# Substitutions in a minibinder against flagellin

The target is flagellin from Rhizobium rosettiformans, possibly a single domain of it.

Target sequence: MNAANLISSEKVGLGEVYQVAYGDQDALNTIKFKYKIDGNATTLAGVLIPATQDATNVINSVSAAVISKTLSQYSDVDQKAENVADSVSGYSEVWDLNQTAVNAANLVSIGTIGGDLELDQVAYVSQNASNLIDANGMVDKVVQSATNVANSVGDLN

Starting binder: GSNLVAGTYEYPGGVIQFAVSANDPEKRAAVIDFLLKRFPPEEQPKVRAEMTAQVEAEIAKKRQ

Here is the predicted structure of the unmutated complex.
């Protein structure tokens, strides 16, 4: 996970918030495997553990009860989130694999909007979220999720 | 990974956060200059020094 410019303030109000970001965020998860990935395999403790790949980039995130004057988020970032499960054998199987790739820029969750809040979100972003399974046999119980979001405003609750 | 270094400046009226490329000193300086415009000119040298110190500390961490 790559993250920067994060604010979480559930009990205290904020007057002004400025978040500025310039640069790159690359999250790359590559698994090279022979024969099988099996997320349903029983562990020594008898607990089934799904196989997972999580690639996440987040920039400029605010979660607050109140912002009363200004919230300004500016992002100029290239975000790449990639998961690859790559077989290096002739026959291969994948069972119960979750791949999640997320790019997020300029996120706001506010409980109470102050009376004169000025909200400004500017995103100059390039977002690439991808999941790949390269296998030559059975592929089953796979979940692939790719999400790109910019300039999001939501309710804290 | 990430090539970003980040800093935070808190003041009575609010907070400023910035994240910029570790490998681009000119862009870092430009972002800091842009953010300083929020403050009266007499306060800007102090704020610049603090933001610059945070960035330099984060760059030093990345080199280890």
């Amino acid at each position: 996970m790559n993250a920067a410019n994060l604010i979480s303030s559930e009990k205290v109000g904020l007057g002004e918030v400025y978040q500025v970001a310039y640069g790159d965020q690359d999250a790359l998860n590559t698994i090279k495997f022979k024969y099988k990935i099996d997320g349903n395999a029983t562990t020594l403790a008898g607990v089934l553990i799904p196989a997972t790949q999580d690639a996440t980039n987040v920039i400029n995130s605010v979660s607050a009860a109140v912002i009363s004057k200004t919230l300004s988020q500016y992002s100029d970032v290239d975000q790449k989130a990639e998961n690859v499960a790559d077989s290096v054998s002739g026959y291969s199987e994948v069972w119960d694999l979750n791949q999640t790739a997320v790019n997020a820029a300029n996120l706001v969750s506010i409980g109470t909007i102050g009376g004169d809040l000025e909200l400004d979100q500017v995103a100059y972003v390039s977002q690439n979220a991808s999941n790949l399974i390269d296998a030559n046999g059975m592929v089953d119980k796979v979940v692939q999720s790719a999400t790109n979001v910019a300039n999001s405003v939501g309710d804290l609750n | 990974g990430s090539n970003l270094v980040a800093g935070t400046y808190e003041y009575p009226g609010g907070v400023i956060q910035f994240a910029v490329s570790a490998n681009d000193p000119e862009k870092r300086a430009a972002v800091i200059d842009f953010l300083l415009k929020r403050f009266p000119p007499e306060e800007q040298p102090k704020v610049r020094a603090e933001m610059t110190a945070q960035v330099e500390a984060e760059i030093a961490k990345k080199r280890q």

All structures and outcomes described here are computed, and none comes from an experiment.

## Strand 2 and its surroundings

The first mutant carries Gln17→Arg, Val31→Ala and Leu35→Val. In strand 2 of the binder, Gln17 pairs its backbone with target Tyr18 and Val20 and hydrogen-bonds to target Gln19 and the Leu6 backbone. Val31 and Leu35, in helix 1, lie against target Val20.

The set is predicted to be deleterious, so the starting design remains the incumbent, the best so far. Arg17 keeps the pairing but loses the bonds to Leu6 and Gln19, and Ala31 touches target Tyr22 instead of Val20. Lost hydrogen bonds and smaller helix side chains could both contribute.

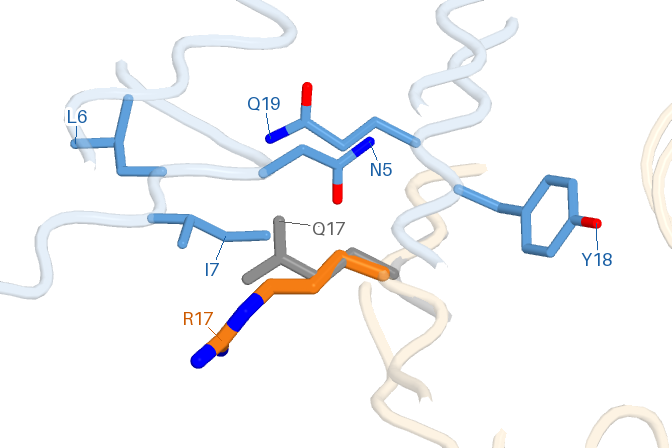
Gln17→Arg, with the old side chain gray, the new one orange, and target residues including Leu6, Tyr18 and Gln19 blue. Dashes in these pictures mark polar contacts in a single prediction; the description keeps to bonds found in a majority of the models.

Next come Val15→Ile, Ile16→Val, Lys27→Arg and Val47→Ile. Binder Val15 pairs with target Glu16 and Tyr18 and touches target Val17. Ile16 rests on target Tyr18 and Lys27 on target Tyr22, while Val47, in helix 2, has no steady contact.

This combination is computed to be favorable and becomes the incumbent. Ile15 keeps the pairing and now reaches target Ile7 and Leu14, while Val16 and Arg27 retain their predecessors' partners. Isoleucine may fit this nonpolar patch better, though no substitution is tested alone.

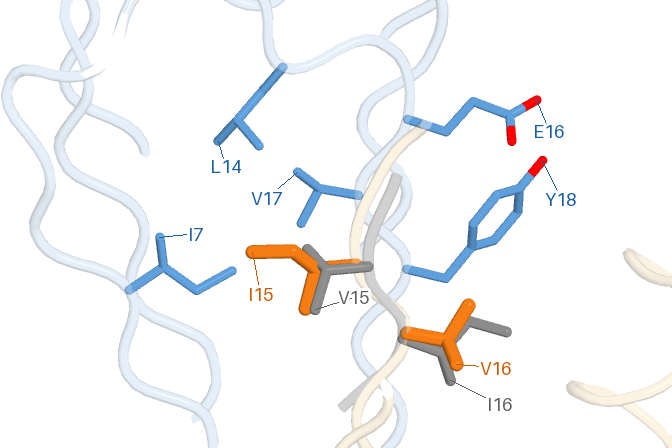
Val15→Ile and Ile16→Val beside target Ile7, Leu14, Glu16, Val17 and Tyr18.

Leu4→Ala, Gly13→Ser and Arg38→Lys follow. In the binder's N-terminal loop, Leu4 sits against target Gly23 and Gln25. Gly13 makes backbone hydrogen bonds to target Gly15 and Glu16, and Arg38 leans on target Tyr18.

The mutant is predicted to be strongly deleterious. Ser13 and Lys38 preserve their contacts, but Ala4 has no steady partner and binder Ser2 leaves target Asn2. A loosened N-terminus is one plausible cause.

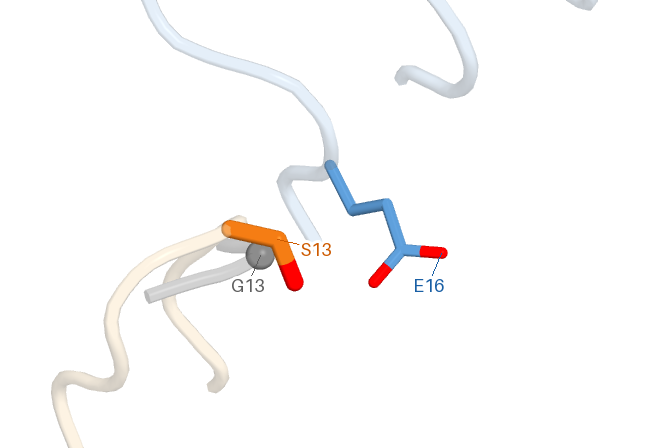
Gly13→Ser next to target Glu16.

Another mutant combines Phe18→Leu, Ser21→Lys, Arg27→Glu and Leu35→Phe. Binder Phe18 only grazes target Asn5 and Val20, and Leu35 grazes target Tyr18 and Val20. Ser21 bonds through its backbone to target Tyr22, which Arg27 also touches.

The result is computed to be highly unfavorable. No reliable pose emerges, so there are no new contacts to explain it.

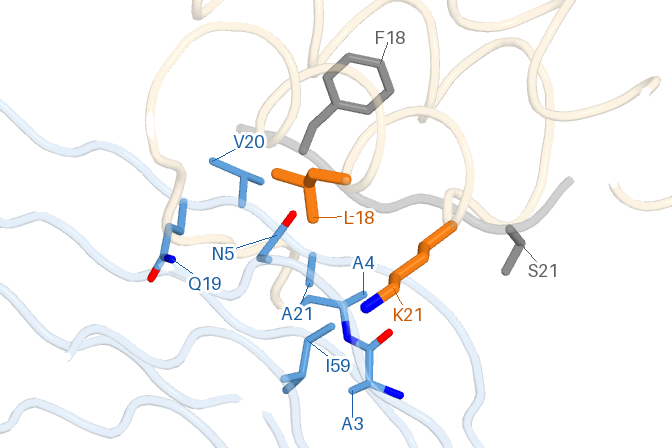
Phe18→Leu and Ser21→Lys, overlaid on the incumbent's pose near target Asn5, Val20 and Ala21.

Asn3→Asp and Arg27→Glu add negative charge to the binder. Asn3 hydrogen-bonds to the backbone of target Asp24, and Arg27 lies against target Tyr22.

Together they are predicted to be deleterious. Asp3 now sits near the like charge of target Asp24, while Glu27 still touches Tyr22. This region of the target is acidic, so repulsion is a reasonable explanation, but either substitution could be responsible.

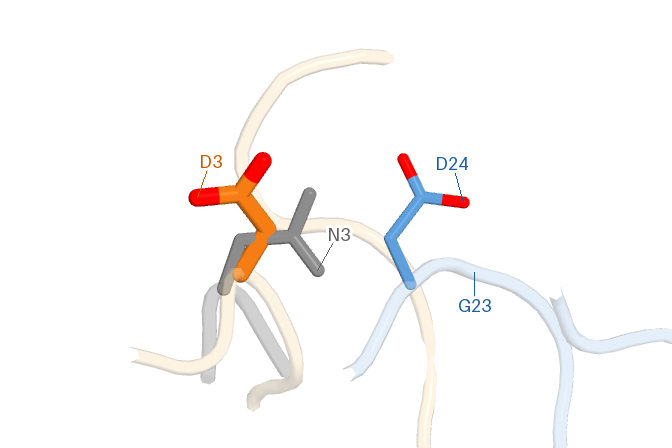
Asn3→Asp beside target Gly23 and Asp24.

Val16→Ile and Phe18→Gln both alter strand 2, where Val16 touches target Tyr18 and Phe18 brushes target Asn5 and Val20.

The pair is computed to be strongly unfavorable, and no dependable pose is found. Ile16 was compatible with the starting complex, so suspicion falls on position 18. Both mutants lacking Phe18 lose their pose, which suggests that its ring supports the binder's fold or strand geometry.

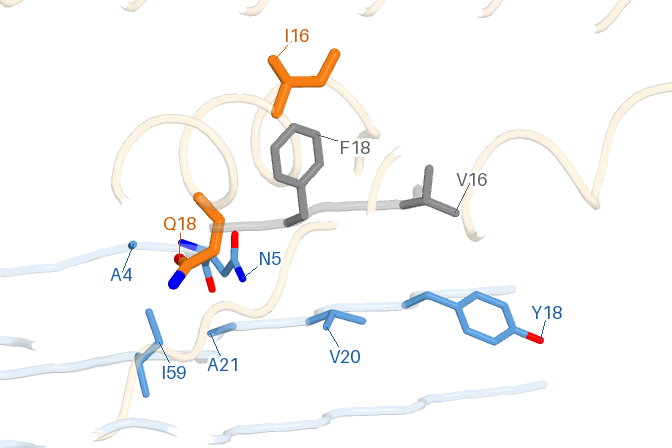
Phe18→Gln and Val16→Ile, superimposed on the incumbent's pose by target Asn5, Tyr18 and Val20.

## The helices and the periphery

Glu10→Asp, Ala29→Glu and Met51→Phe fall in strand 1, helix 1 and helix 2 respectively. None of the original residues touches the target consistently.

The prediction is that the set is beneficial, and it is carried forward as the incumbent. The new residues make no steady contact either, so contacts do not explain the gain. An effect within the binder's fold is possible.

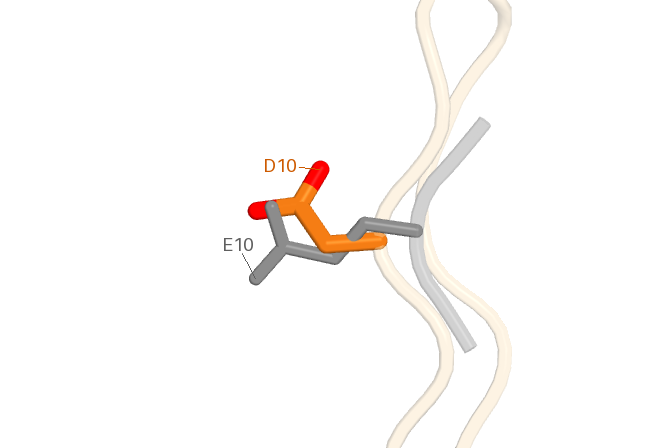
Glu10→Asp, with no target residue near enough to appear.

Val31→Met and Arg38→Met both modify helix 1. Val31 fits against target Val20 and Tyr22, and Arg38 against target Tyr18.

This mutant is predicted to be severely deleterious. Both methionines keep those partners, but binder Phe34 loses target Val20 as Leu35 gains it, and Phe18 adds a backbone bond to target Asn5. A longer side chain at 31 may disturb how the helix sits, although Met38 could share the blame.

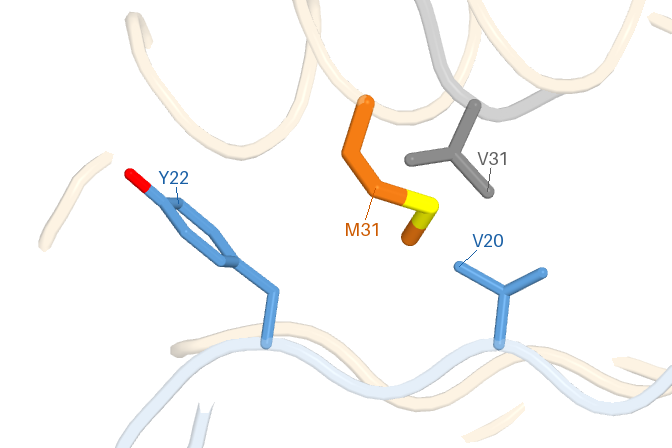
Val31→Met against target Val20 and Tyr22.

The next mutant pairs Arg38→Thr with Ala57→Lys. Arg38 rests on target Tyr18, whereas Ala57, in helix 2, has no lasting contact.

These substitutions are computed to be favorable, giving a new incumbent. Thr38 hydrogen-bonds to target Tyr18, and binder Phe39 now settles against the same tyrosine. A short polar side chain may leave room for that aromatic contact. Lys57 stays off the target, but an indirect contribution cannot be excluded.

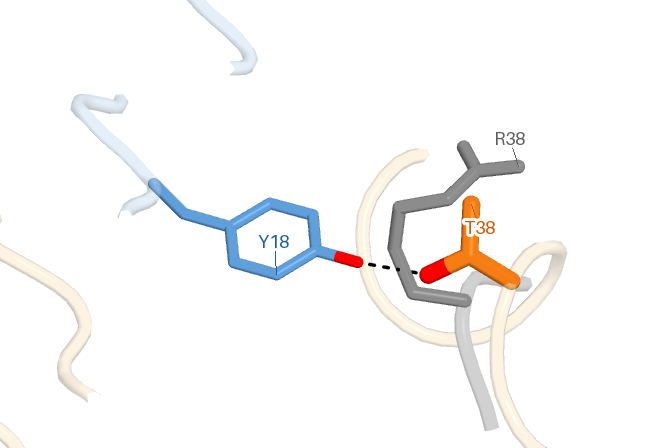
Arg38→Thr at target Tyr18, with the previous binder laid onto the new pose.

Tyr11→His, Ala19→Gly and Lys37→Tyr come next. Tyr11, in strand 1, hydrogen-bonds to target Glu16. Ala19 pairs with target Val20 and Tyr22, and Lys37 just reaches target Asp120.

The mutant is predicted to be deleterious. His11 loses the bond and only skims target Tyr18, Tyr37 has no steady partner, and binder Thr38 loses its bond to Tyr18. Gly19 still pairs, but glycine's flexibility generally destabilizes strands and may add to the cost.

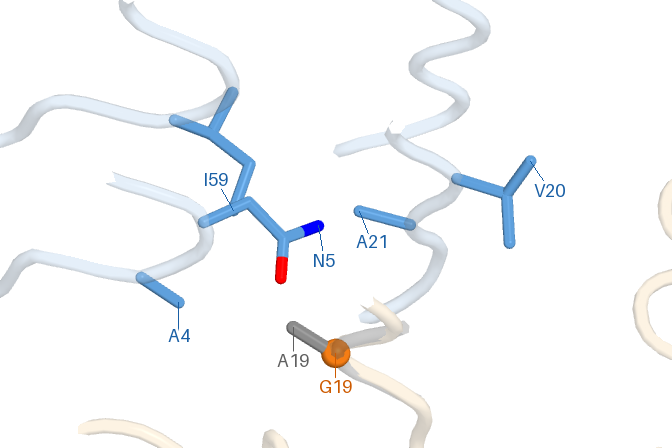
Ala19→Gly among target Asn5, Val20 and Ala21.

Ile15→Val, Arg27→Lys, Thr38→Arg and Phe51→Met all restore starting residues. In the incumbent, Ile15 touches target Val17, and Arg27 touches target Tyr22 and forms a salt bridge with target Asp76. Thr38 bonds to target Tyr18, and Phe51 grazes target Val20.

Reverting them is computed to be unfavorable. Val15 touches target Ile7 instead, Lys27 lacks the salt bridge, Arg38 still bonds to Tyr18, and Met51 has no steady contact. Binder Asn3 also loses its hydrogen bonds to target Asp24. The cost may be spread over several sites.

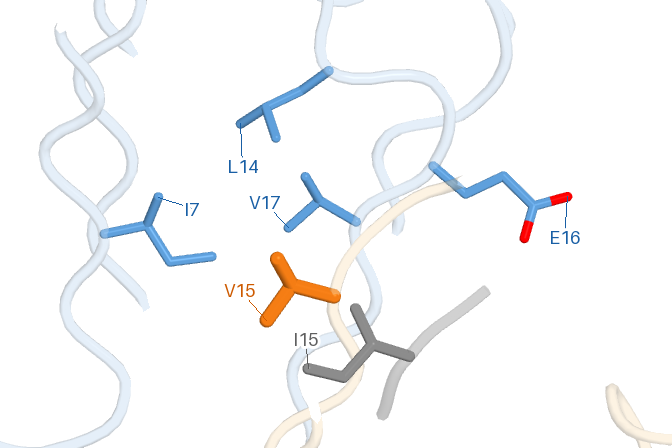
Ile15→Val near target Ile7, Leu14 and Val17.

## The paired strand and the loop before it

Gly13→Tyr, Ile15→Leu and Gln17→Leu alter a stretch whose backbone pairs with target Glu16, Tyr18 and Val20. Gln17 also touches target Asn5 and Ile7 and hydrogen-bonds to target Leu6 and Gln19.

The trio is predicted to be strongly deleterious and yields no trustworthy pose, so any explanation is tentative. Leucine cannot replace glutamine's side-chain hydrogen bonds, and the loop may need glycine's conformational freedom.

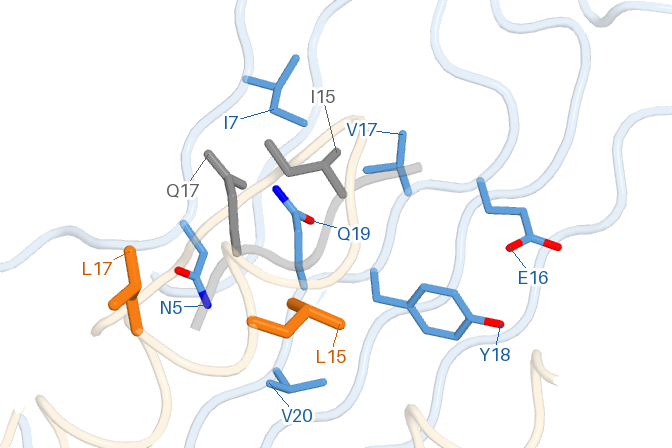
Gln17→Leu and Ile15→Leu, placed on the incumbent's pose near target Ile7, Val17 and Gln19.

The same positions change in Gly13→Asp, Ile15→Phe and Gln17→Trp, joined by Asp24→Lys. The first three original residues make the strand contacts just described, and the binder's own Asp24 lies against target Tyr22.

Here the outcome is computed to be highly unfavorable. Asp13 and Phe15 lose their backbone pairing. Trp17 keeps its pairing and bonds to target Asn5, but no longer to Leu6 or Gln19. Lys24 gains salt bridges to target Asp24 and Asp78, which apparently cannot offset a frayed strand.

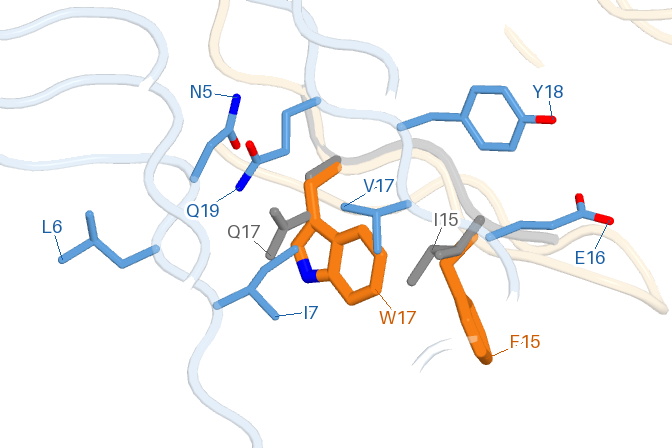
Gln17→Trp and Ile15→Phe alongside target Ile7, Glu16, Tyr18 and Gln19.

## The N-terminal loop and helix 1

Leu4→Thr is tested with Ala30→Ile. Leu4 contacts target Gly23 and Gln25, and Ala30 makes only glancing contact with target Tyr74.

The pair is predicted to be deleterious. Ile30 adds little, and Thr4 merely brushes target Asp24. Binder Gly1 shifts its backbone bond from target Asp26 to Asp24, while Asn3 loses its bonds to that residue's backbone. Taken with the Ala4 mutant, this suggests that leucine holds the loop in register.

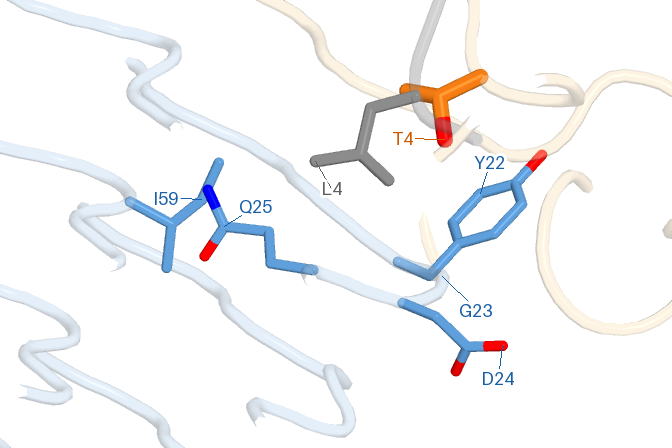
Leu4→Thr near target Gly23, Asp24 and Gln25.

Asn3→Asp returns, this time with Tyr11→Phe. Asn3 now bonds to both the backbone and the side chain of target Asp24, and Tyr11 bonds to target Glu16.

The combination is predicted to be neutral, and the incumbent stays. Asp3 keeps the bonds to the backbone despite the neighboring like charge. Phe11 trades its bond for contact with target Tyr18, which binder Phe39 leaves. Tolerance of Asp3 points toward Glu27 as the earlier liability, although the background differs.

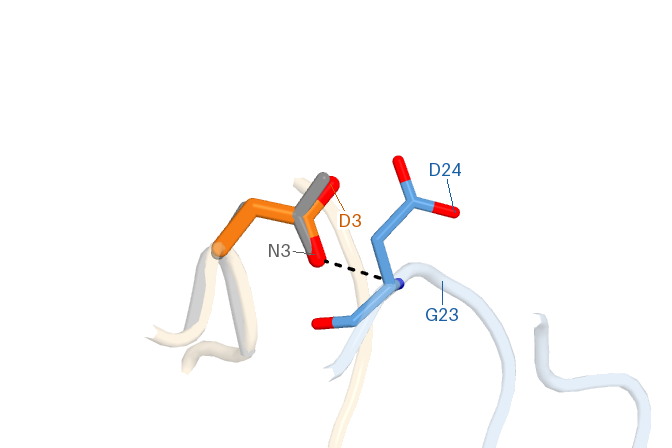
Asn3→Asp with target Gly23 and Asp24.

Arg27→Lys and Leu35→Phe both lie in helix 1. Arg27 contacts target Tyr22 and forms the salt bridge to target Asp76, while Leu35 touches target Tyr18.

This mutant is predicted to be neutral and is not adopted. Lys27 retains both interactions, and Phe35 keeps Tyr18. Positive charge at 27 and a nonpolar side chain at 35 may matter more than their exact identities.

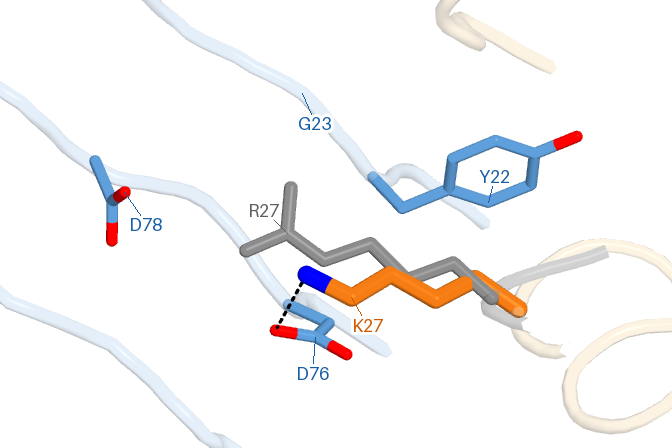
Arg27→Lys beside target Tyr22 and Asp76.

## What the target asks of a binder

The best design is the one established by Arg38→Thr and Ala57→Lys. It also carries Glu10→Asp, Val15→Ile, Ile16→Val, Lys27→Arg, Ala29→Glu, Val47→Ile and Met51→Phe. It is predicted to be far better than the start, with a confidently modelled interface.

Final binder: GSNLVAGTYDYPGGIVQFAVSANDPERREAVIDFLLKTFPPEEQPKIRAEFTAQVEKEIAKKRQ

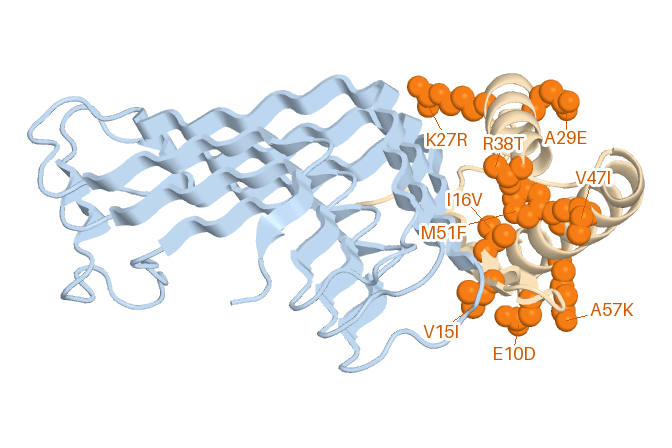
The final complex, with the target pale blue, the binder pale orange and substituted side chains as orange spheres.

The predictions favor a binder that extends the target's sheet, pairing binder positions 13 to 21 with target Glu16 to Tyr22. They prefer glycine at 13, β-branched nonpolar residues at 15 and 16, glutamine at 17 for its hydrogen bonds, and retention of Phe18 and Ala19. At the N-terminus, Leu4 is favored against target Gly23 and Gln25.

Helix 1 covers the adjoining surface, with binder Val31 and Phe34 on target Val20 and Tyr74. Binder Leu35, Phe39 and the short, polar Thr38 surround target Tyr18, and arginine or lysine at 27 complements target Asp76.

The predictions disfavor mutants that replace Gly13, Gln17 or Phe18, shorten Leu4, resize Val31 or make position 27 acidic. Since every substitution was tested in company, these preferences remain inferences.